Student: The site on UPF0102 protein AF333_09925, from Aneurinibacillus, mixes greasy leucines and phenylalanines with charged arginines and a glutamate. How should a nanobody meet such a surface? Here are the sequences, each numbered sequentially rather than by an antibody scheme.

Target: MTPPRKTNKQKGEDGELFACRYLEEKGYQLERRNFRTRTGEIDLIMRDGDWLVFIEVKMRTSDMYGHGSEAITAAKQRTIHRTALEYLLQYYGGSTVHSFRFDVIVVTVAASYSEPEIMHILHAF

Starting nanobody: QLQLVESGGGLVQAGGSMRLSCAASRNIDDYMVGWHRQAPGKQRELVAKIVGESTYYADSVKGRFTISRDNTKNTVYLQMNSLKVEDTAVYYCAALDLPSETDYWGQGTQVTVSS

Here is the predicted structure of the unmutated complex.
Amino acid sequence: MTPPRKTNKQKGEDGELFACRYLEEKGYQLERRNFRTRTGEIDLIMRDGDWLVFIEVKMRTSDMYGHGSEAITAAKQRTIHRTALEYLLQYYGGSTVHSFRFDVIVVTVAASYSEPEIMHILHAF
Amino acid sequence: QLQLVESGGGLVQAGGSMRLSCAASRNIDDYMVGWHRQAPGKQRELVAKIVGESTYYADSVKGRFTISRDNTKNTVYLQMNSLKVEDTAVYYCAALDLPSETDYWGQGTQVTVSS
């Protein structure tokens, strides 16, 4: 009997949880997961000391066909930036937030029985 | 360089209405754009901000002022209703470019509310 296969949504949620735990172990503090507006979504919003960090989580298998390692497109970057501004407006109002950045976490899950690997790209975009 | 030009200011009686415009030199869909004001002898204060469909208003103007945008004209508006003498100020348009953390400011437009 083989284990049930996870959906793409379930794999994404597992990757986000893994990334969140990884960053929490490094001393980051979670502010919000899956912040959504009509025009976009941000996977994780966390604090790294004084930095407010907007994080895109990418899931990747160790697939020999090159899935999941692509750079964030310019269009996707614009969407994430706009959504981050909406977050700032909603939760920080009239305040000026001077220390923020956009990171990418790539979670690579091998087809074998190995633990996922993390690549954390600070200031990715 | 993003350039912002305010217009629409002038003299208006208390209780009246006025609409300010902030014309941008290029597309501003990805900017947080806001209005600030500075009355004589006072510090500059935030009035309203907009990004996407999200808005923020200072308590002193809630219910009286409405910020909006027309992306086809690269323009942000401040509709000011039920004006009070205390709304007299120079009104500045500002835009935040998130990646560079750079604030862009217009030159300001005078609004004078007479009793």

Tutor: We can compare single swaps in the nanobody, each made on the best design so far, the current lead. The structures and binding effects are all computed, not measured, and may be mistaken.

Student: In the first trial, does I50->M in CDR2 lose or gain affinity relative to the start?

Tutor: It is predicted to lose affinity, so the start remains the current lead. I50 only grazes target L89, and the methionine variant cannot be placed reliably. The branched isoleucine may support the loop's shape, but the contacts don't settle that.

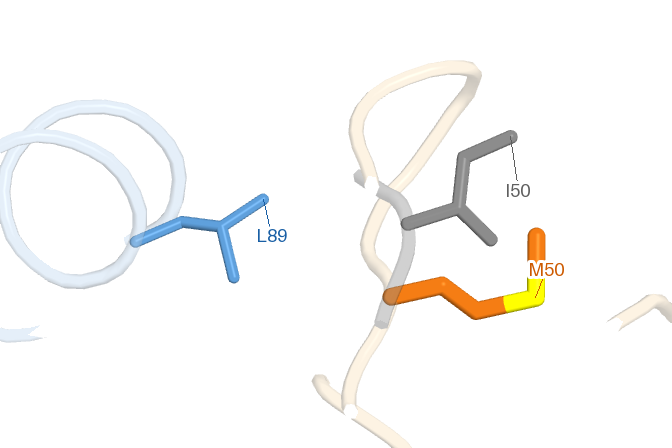
I50->M beside target L89, with the old side chain gray, the new one orange and target residues blue. Dashes in these pictures mark polar contacts in a single prediction; the text goes by what most predictions agree on, which may be fewer bonds.

Student: Is binding better after D30->W in CDR1, or not?

Tutor: Not better; the prediction is about unchanged, and D30 stays. Aspartate forms a salt bridge with target R82, whereas tryptophan lies against R78 and R82. Binder E53 also gains a backbone hydrogen bond to target E86. The new contacts may offset the lost charge pair.

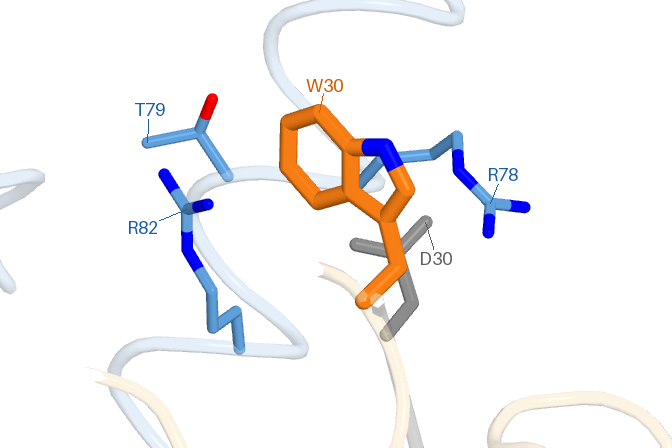
D30->W with target R78, T79 and R82.

Student: How would you describe the impact of E101->A in CDR3?

Tutor: Positive, by the prediction, so this becomes the current lead. Both side chains rest against target F100, so the contacts alone don't explain it. Plausibly, alanine avoids the cost of stripping water from a carboxylate beside a nonpolar ring.

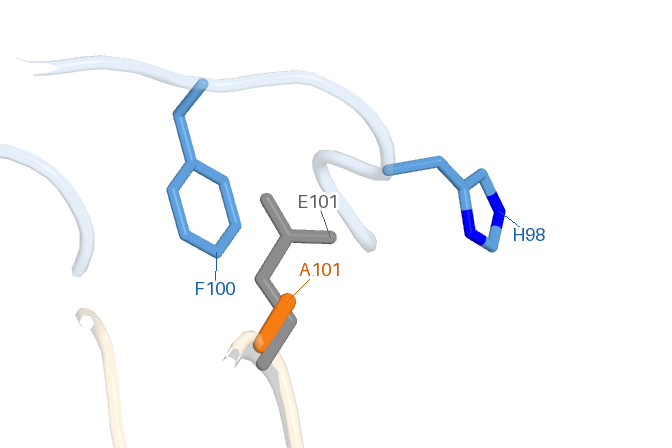
E101->A with target H98 and F100.

Student: Would V51->K in CDR2 make a stronger or a weaker candidate?

Tutor: Far weaker, as modelled, so valine stays. V51 nestles against L85, E86 and L89 on the target helix, while the lysine variant has no trustworthy binding arrangement. Although E86 offers an opposite charge, a long, charged chain probably fits poorly between those leucines.

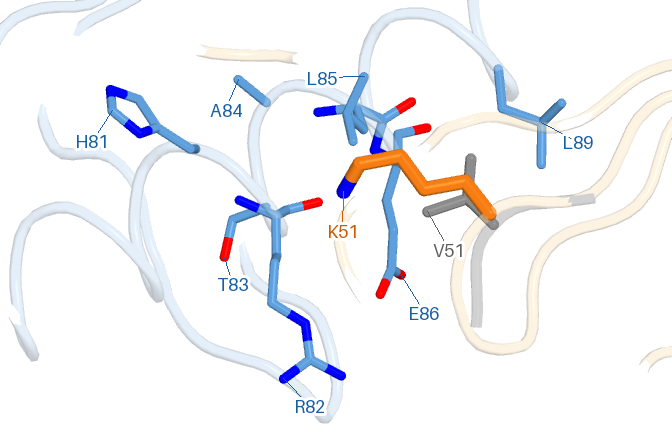
V51->K, laid onto the earlier design's pose, with target residues including L85, E86 and L89.

Student: Is the K49->S variant, also in CDR2, predicted to bind more strongly?

Tutor: No, it is expected to bind more weakly, and the current lead keeps K49. This lysine lies along target L89 and hydrogen bonds to the backbone of G93. Serine only skims L89, G93 and G94, and seems too short to do either job. Lysine offers a hydrocarbon stem as well as a charged tip.

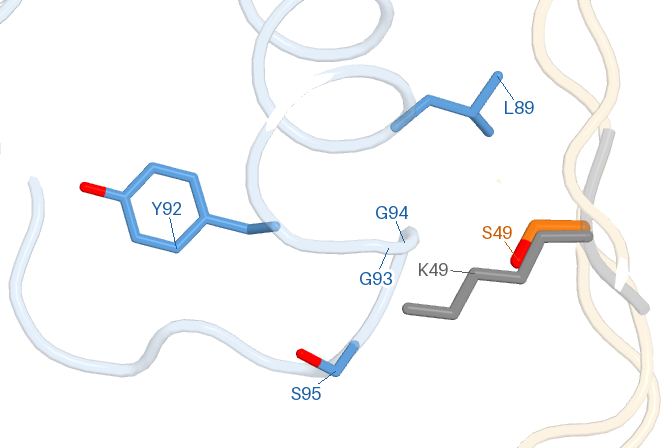
K49->S with target residues including L89, G93 and G94.

Student: Does D97->E in CDR3 lose or gain affinity?

Tutor: It gains predicted affinity and joins A101 in the current lead. Neither acid keeps a lasting contact with the target, but binder L96 now meets target L85, and binder P99 meets target F102. The effect may be indirect, with the longer side chain letting the loop settle differently.

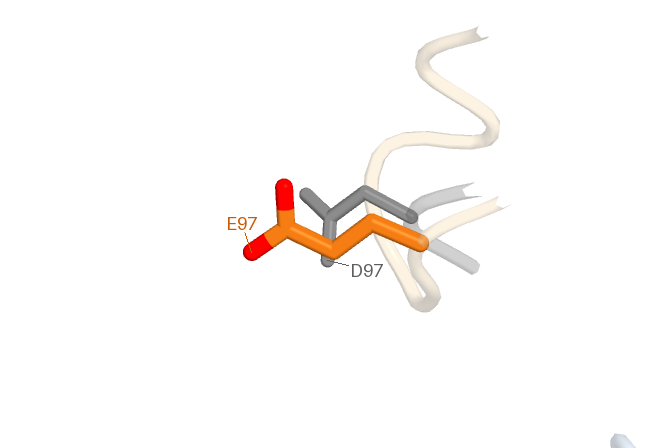
D97->E, with no target residue close enough to be drawn.

Student: Is binding better after M32->L in CDR1?

Tutor: It is computed to be much the same, so M32 remains. Methionine touches target L85, L88 and L89, and leucine keeps L85 and L89. Either nonpolar chain apparently covers this patch adequately.

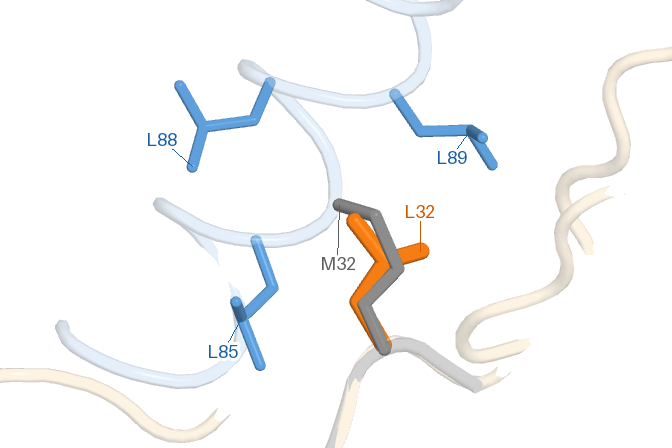
M32->L with target L85, L88 and L89.

Student: What impact does Y56->Q in CDR2 have?

Tutor: Negligible, in the prediction, and Y56 stays. Tyrosine covers target L89, G93 and G94, while glutamine retains only L89. Nearby, binder M32 reaches G94, and binder K49 shifts its hydrogen bond from G93 to G94, which may compensate. Binder E53 also gains contact with target R38, as binder D30 loses its packing against R82.

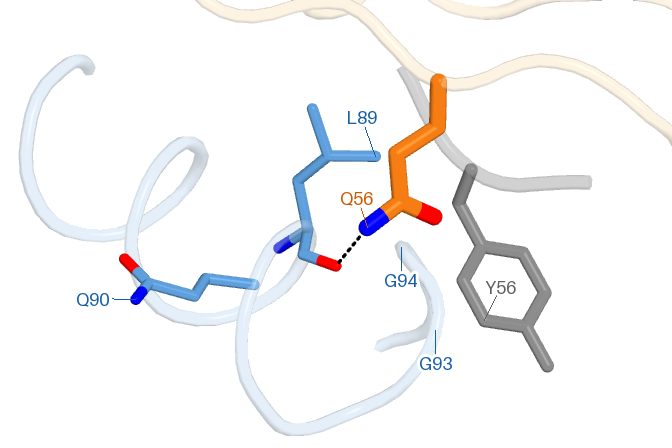
Y56->Q with target L89, Q90, G93 and G94.

Student: Would L96->I in CDR3 be a stronger or a weaker candidate?

Tutor: Neither; it is modelled as equivalent and isn't carried forward. Leucine sits against target L85, which isoleucine merely brushes. Elsewhere, binder E53 gains a salt bridge to target R38 and binder L98 gains packing and a backbone hydrogen bond with target H81, while binder D30 loses its packing against target R82. These shifts may cancel.

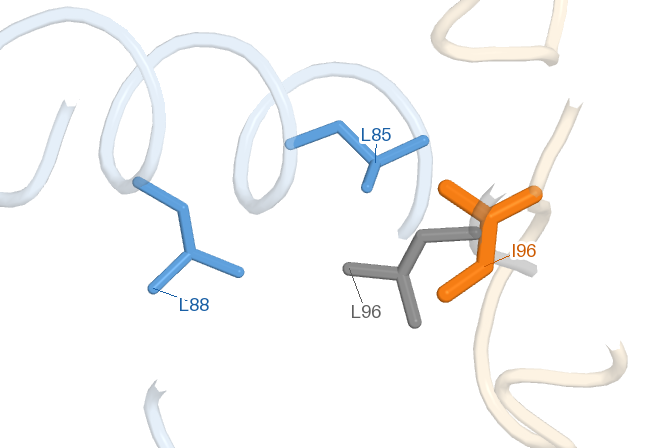
L96->I with target L85 and L88.

Student: Is L96->F predicted to bind more strongly?

Tutor: Yes, that is the prediction, and F96 enters the current lead alongside E97 and A101. Phenylalanine keeps the contact with target L85 and extends to F100, and binder E53 gains its salt bridge to target R38. The isoleucine variant gains that bridge too, without benefit, so the likelier cause is the larger ring spanning the target's helix and strand.

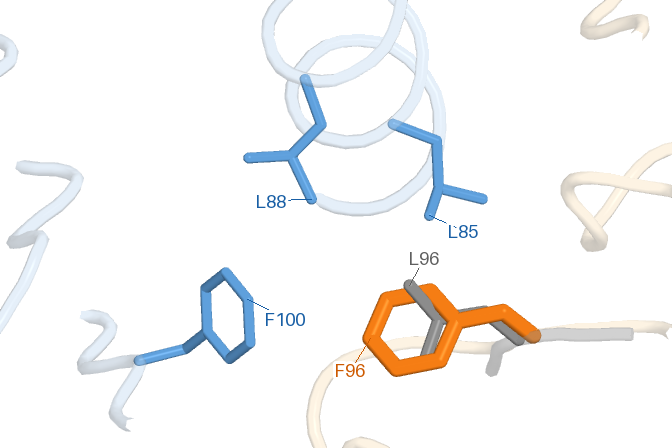
L96->F with target L85, L88 and F100.

Student: Does A101->Y in CDR3 lose or gain affinity against that lead?

Tutor: Neither gain nor loss is predicted, so A101 stays. Tyrosine still touches target F100 and adds a hydrogen bond to its backbone. Binder S54 and L98 gain contacts with target E86 and H81, but packing against target R82, A84 and L88 is lost. Since small and large side chains both serve here, glutamate's drawback is probably its charge.

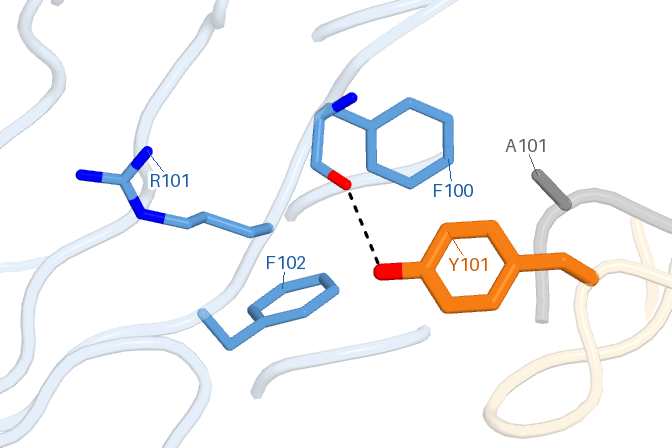
A101->Y with target F100, R101 and F102.

Student: Is binding better after P99->T in CDR3, or not?

Tutor: No, it is predicted to be worse, and proline stays. P99 rests against target H81 and F102, whereas threonine keeps only H81. Binder L98 also trades target A84 for H81, and binder D29 pairs with target R82 as binder D30 loses packing there. Proline's ring likely supplies both nonpolar contact and a restrained backbone.

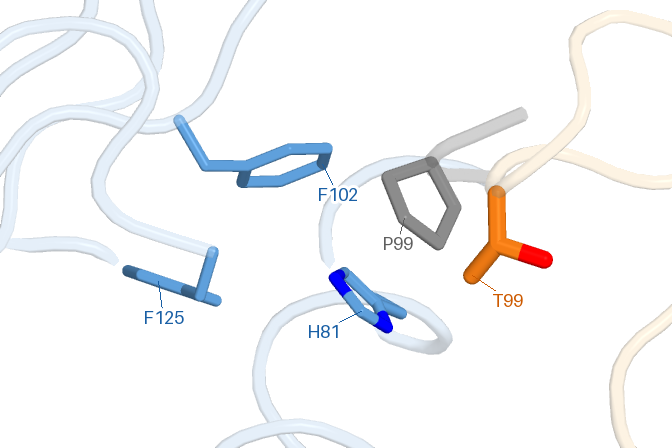
P99->T with target H81, F102 and F125.

Student: How would you describe the impact of S54->N in CDR2?

Tutor: Negligible, by the prediction, and S54 remains. Serine and asparagine both lie at the fringe of target E86 and L89, so exchanging these polar groups probably alters little.

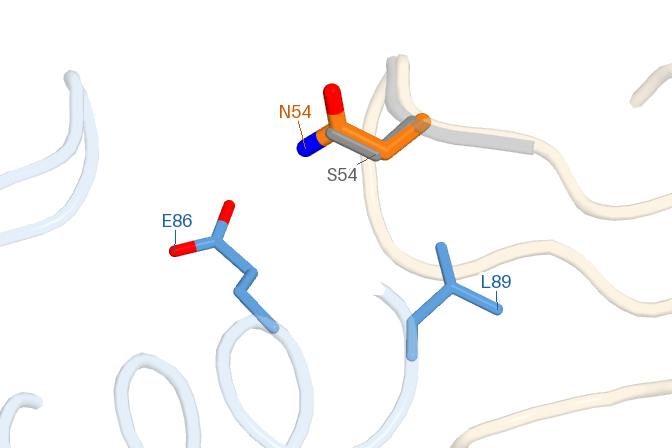
S54->N with target E86 and L89.

Student: Would P99->D in CDR3 make a stronger or a weaker candidate?

Tutor: Far weaker, as computed, so the current lead stands. Aspartate hydrogen bonds to target H81 but gives up proline's packing against H81 and F102, and binder L98 shifts as it does with threonine. A charge beside the aromatic F102 may explain why this loss is larger. A new hydrogen bond need not repay lost nonpolar packing.

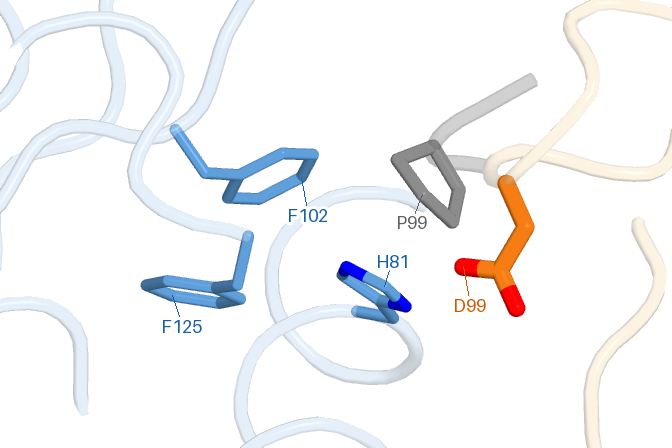
P99->D with target H81, F102 and F125.

Student: Is E53->S in CDR2 predicted to bind more strongly?

Tutor: No, it is modelled as comparable, so E53 stays. Glutamate lies against target R38 and forms a salt bridge, while serine makes no lasting contact. A charge pair on a loop may gain little over letting each partner interact with water.

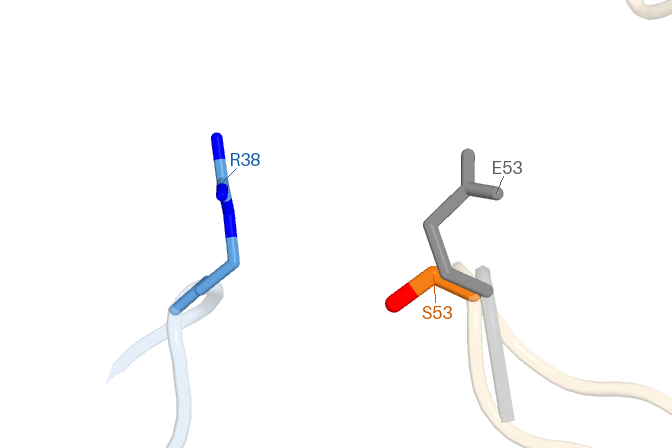
E53->S with target R38.

Student: Does S54->I lose or gain affinity?

Tutor: Neither, as modelled, and serine is kept. Isoleucine settles against target E86, L89 and Q90, where serine hardly reaches E86 and L89. The contacts don't explain why the added packing brings no benefit.

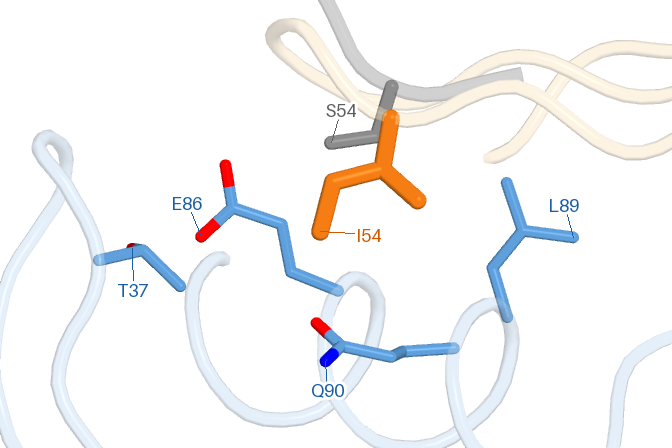
S54->I with target T37, E86, L89 and Q90.

Student: Which design ranks best overall?

Tutor: The one carrying E101->A, D97->E and L96->F. It is predicted to bind far better than the start, with a confidently modelled interface.

Its sequence: QLQLVESGGGLVQAGGSMRLSCAASRNIDDYMVGWHRQAPGKQRELVAKIVGESTYYADSVKGRFTISRDNTKNTVYLQMNSLKVEDTAVYYCAAFELPSATDYWGQGTQVTVSS

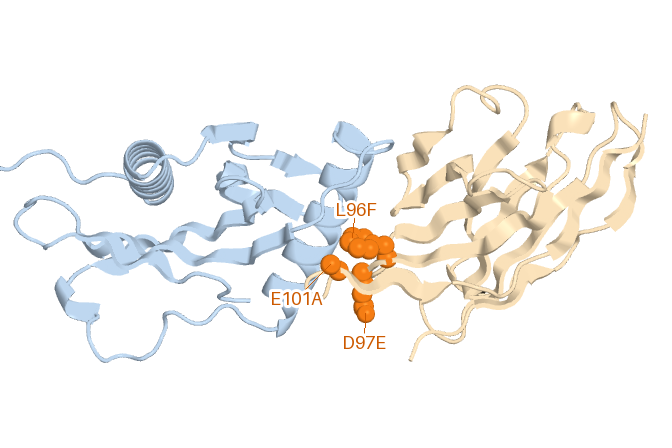
The whole final complex, with the target pale blue, the binder pale orange and side chains that differ from the start as orange spheres.

Student: So what does this target want from a binder?

Tutor: The predictions favor nonpolar cover for target L85, L89, F100 and F102. In the binder's CDR3, that means an aromatic ring at 96, proline at 99 and an uncharged residue at 101. Binder L98 shares this patch, though no swap tests it, and glutamate at 97 seems to help indirectly. Along the target helix, the predictions favor binder V51, methionine or leucine at 32, and K49 reaching the target backbone, with I50 retained between K49 and V51.

Binder positions 30, 53, 54 and 56 tolerate the swaps tried, without predicted gain. What the predictions disfavor is methionine at 50, shortening K49 to serine, replacing P99, and above all putting charge against the greasy surface, as with lysine at 51 or aspartate at 99.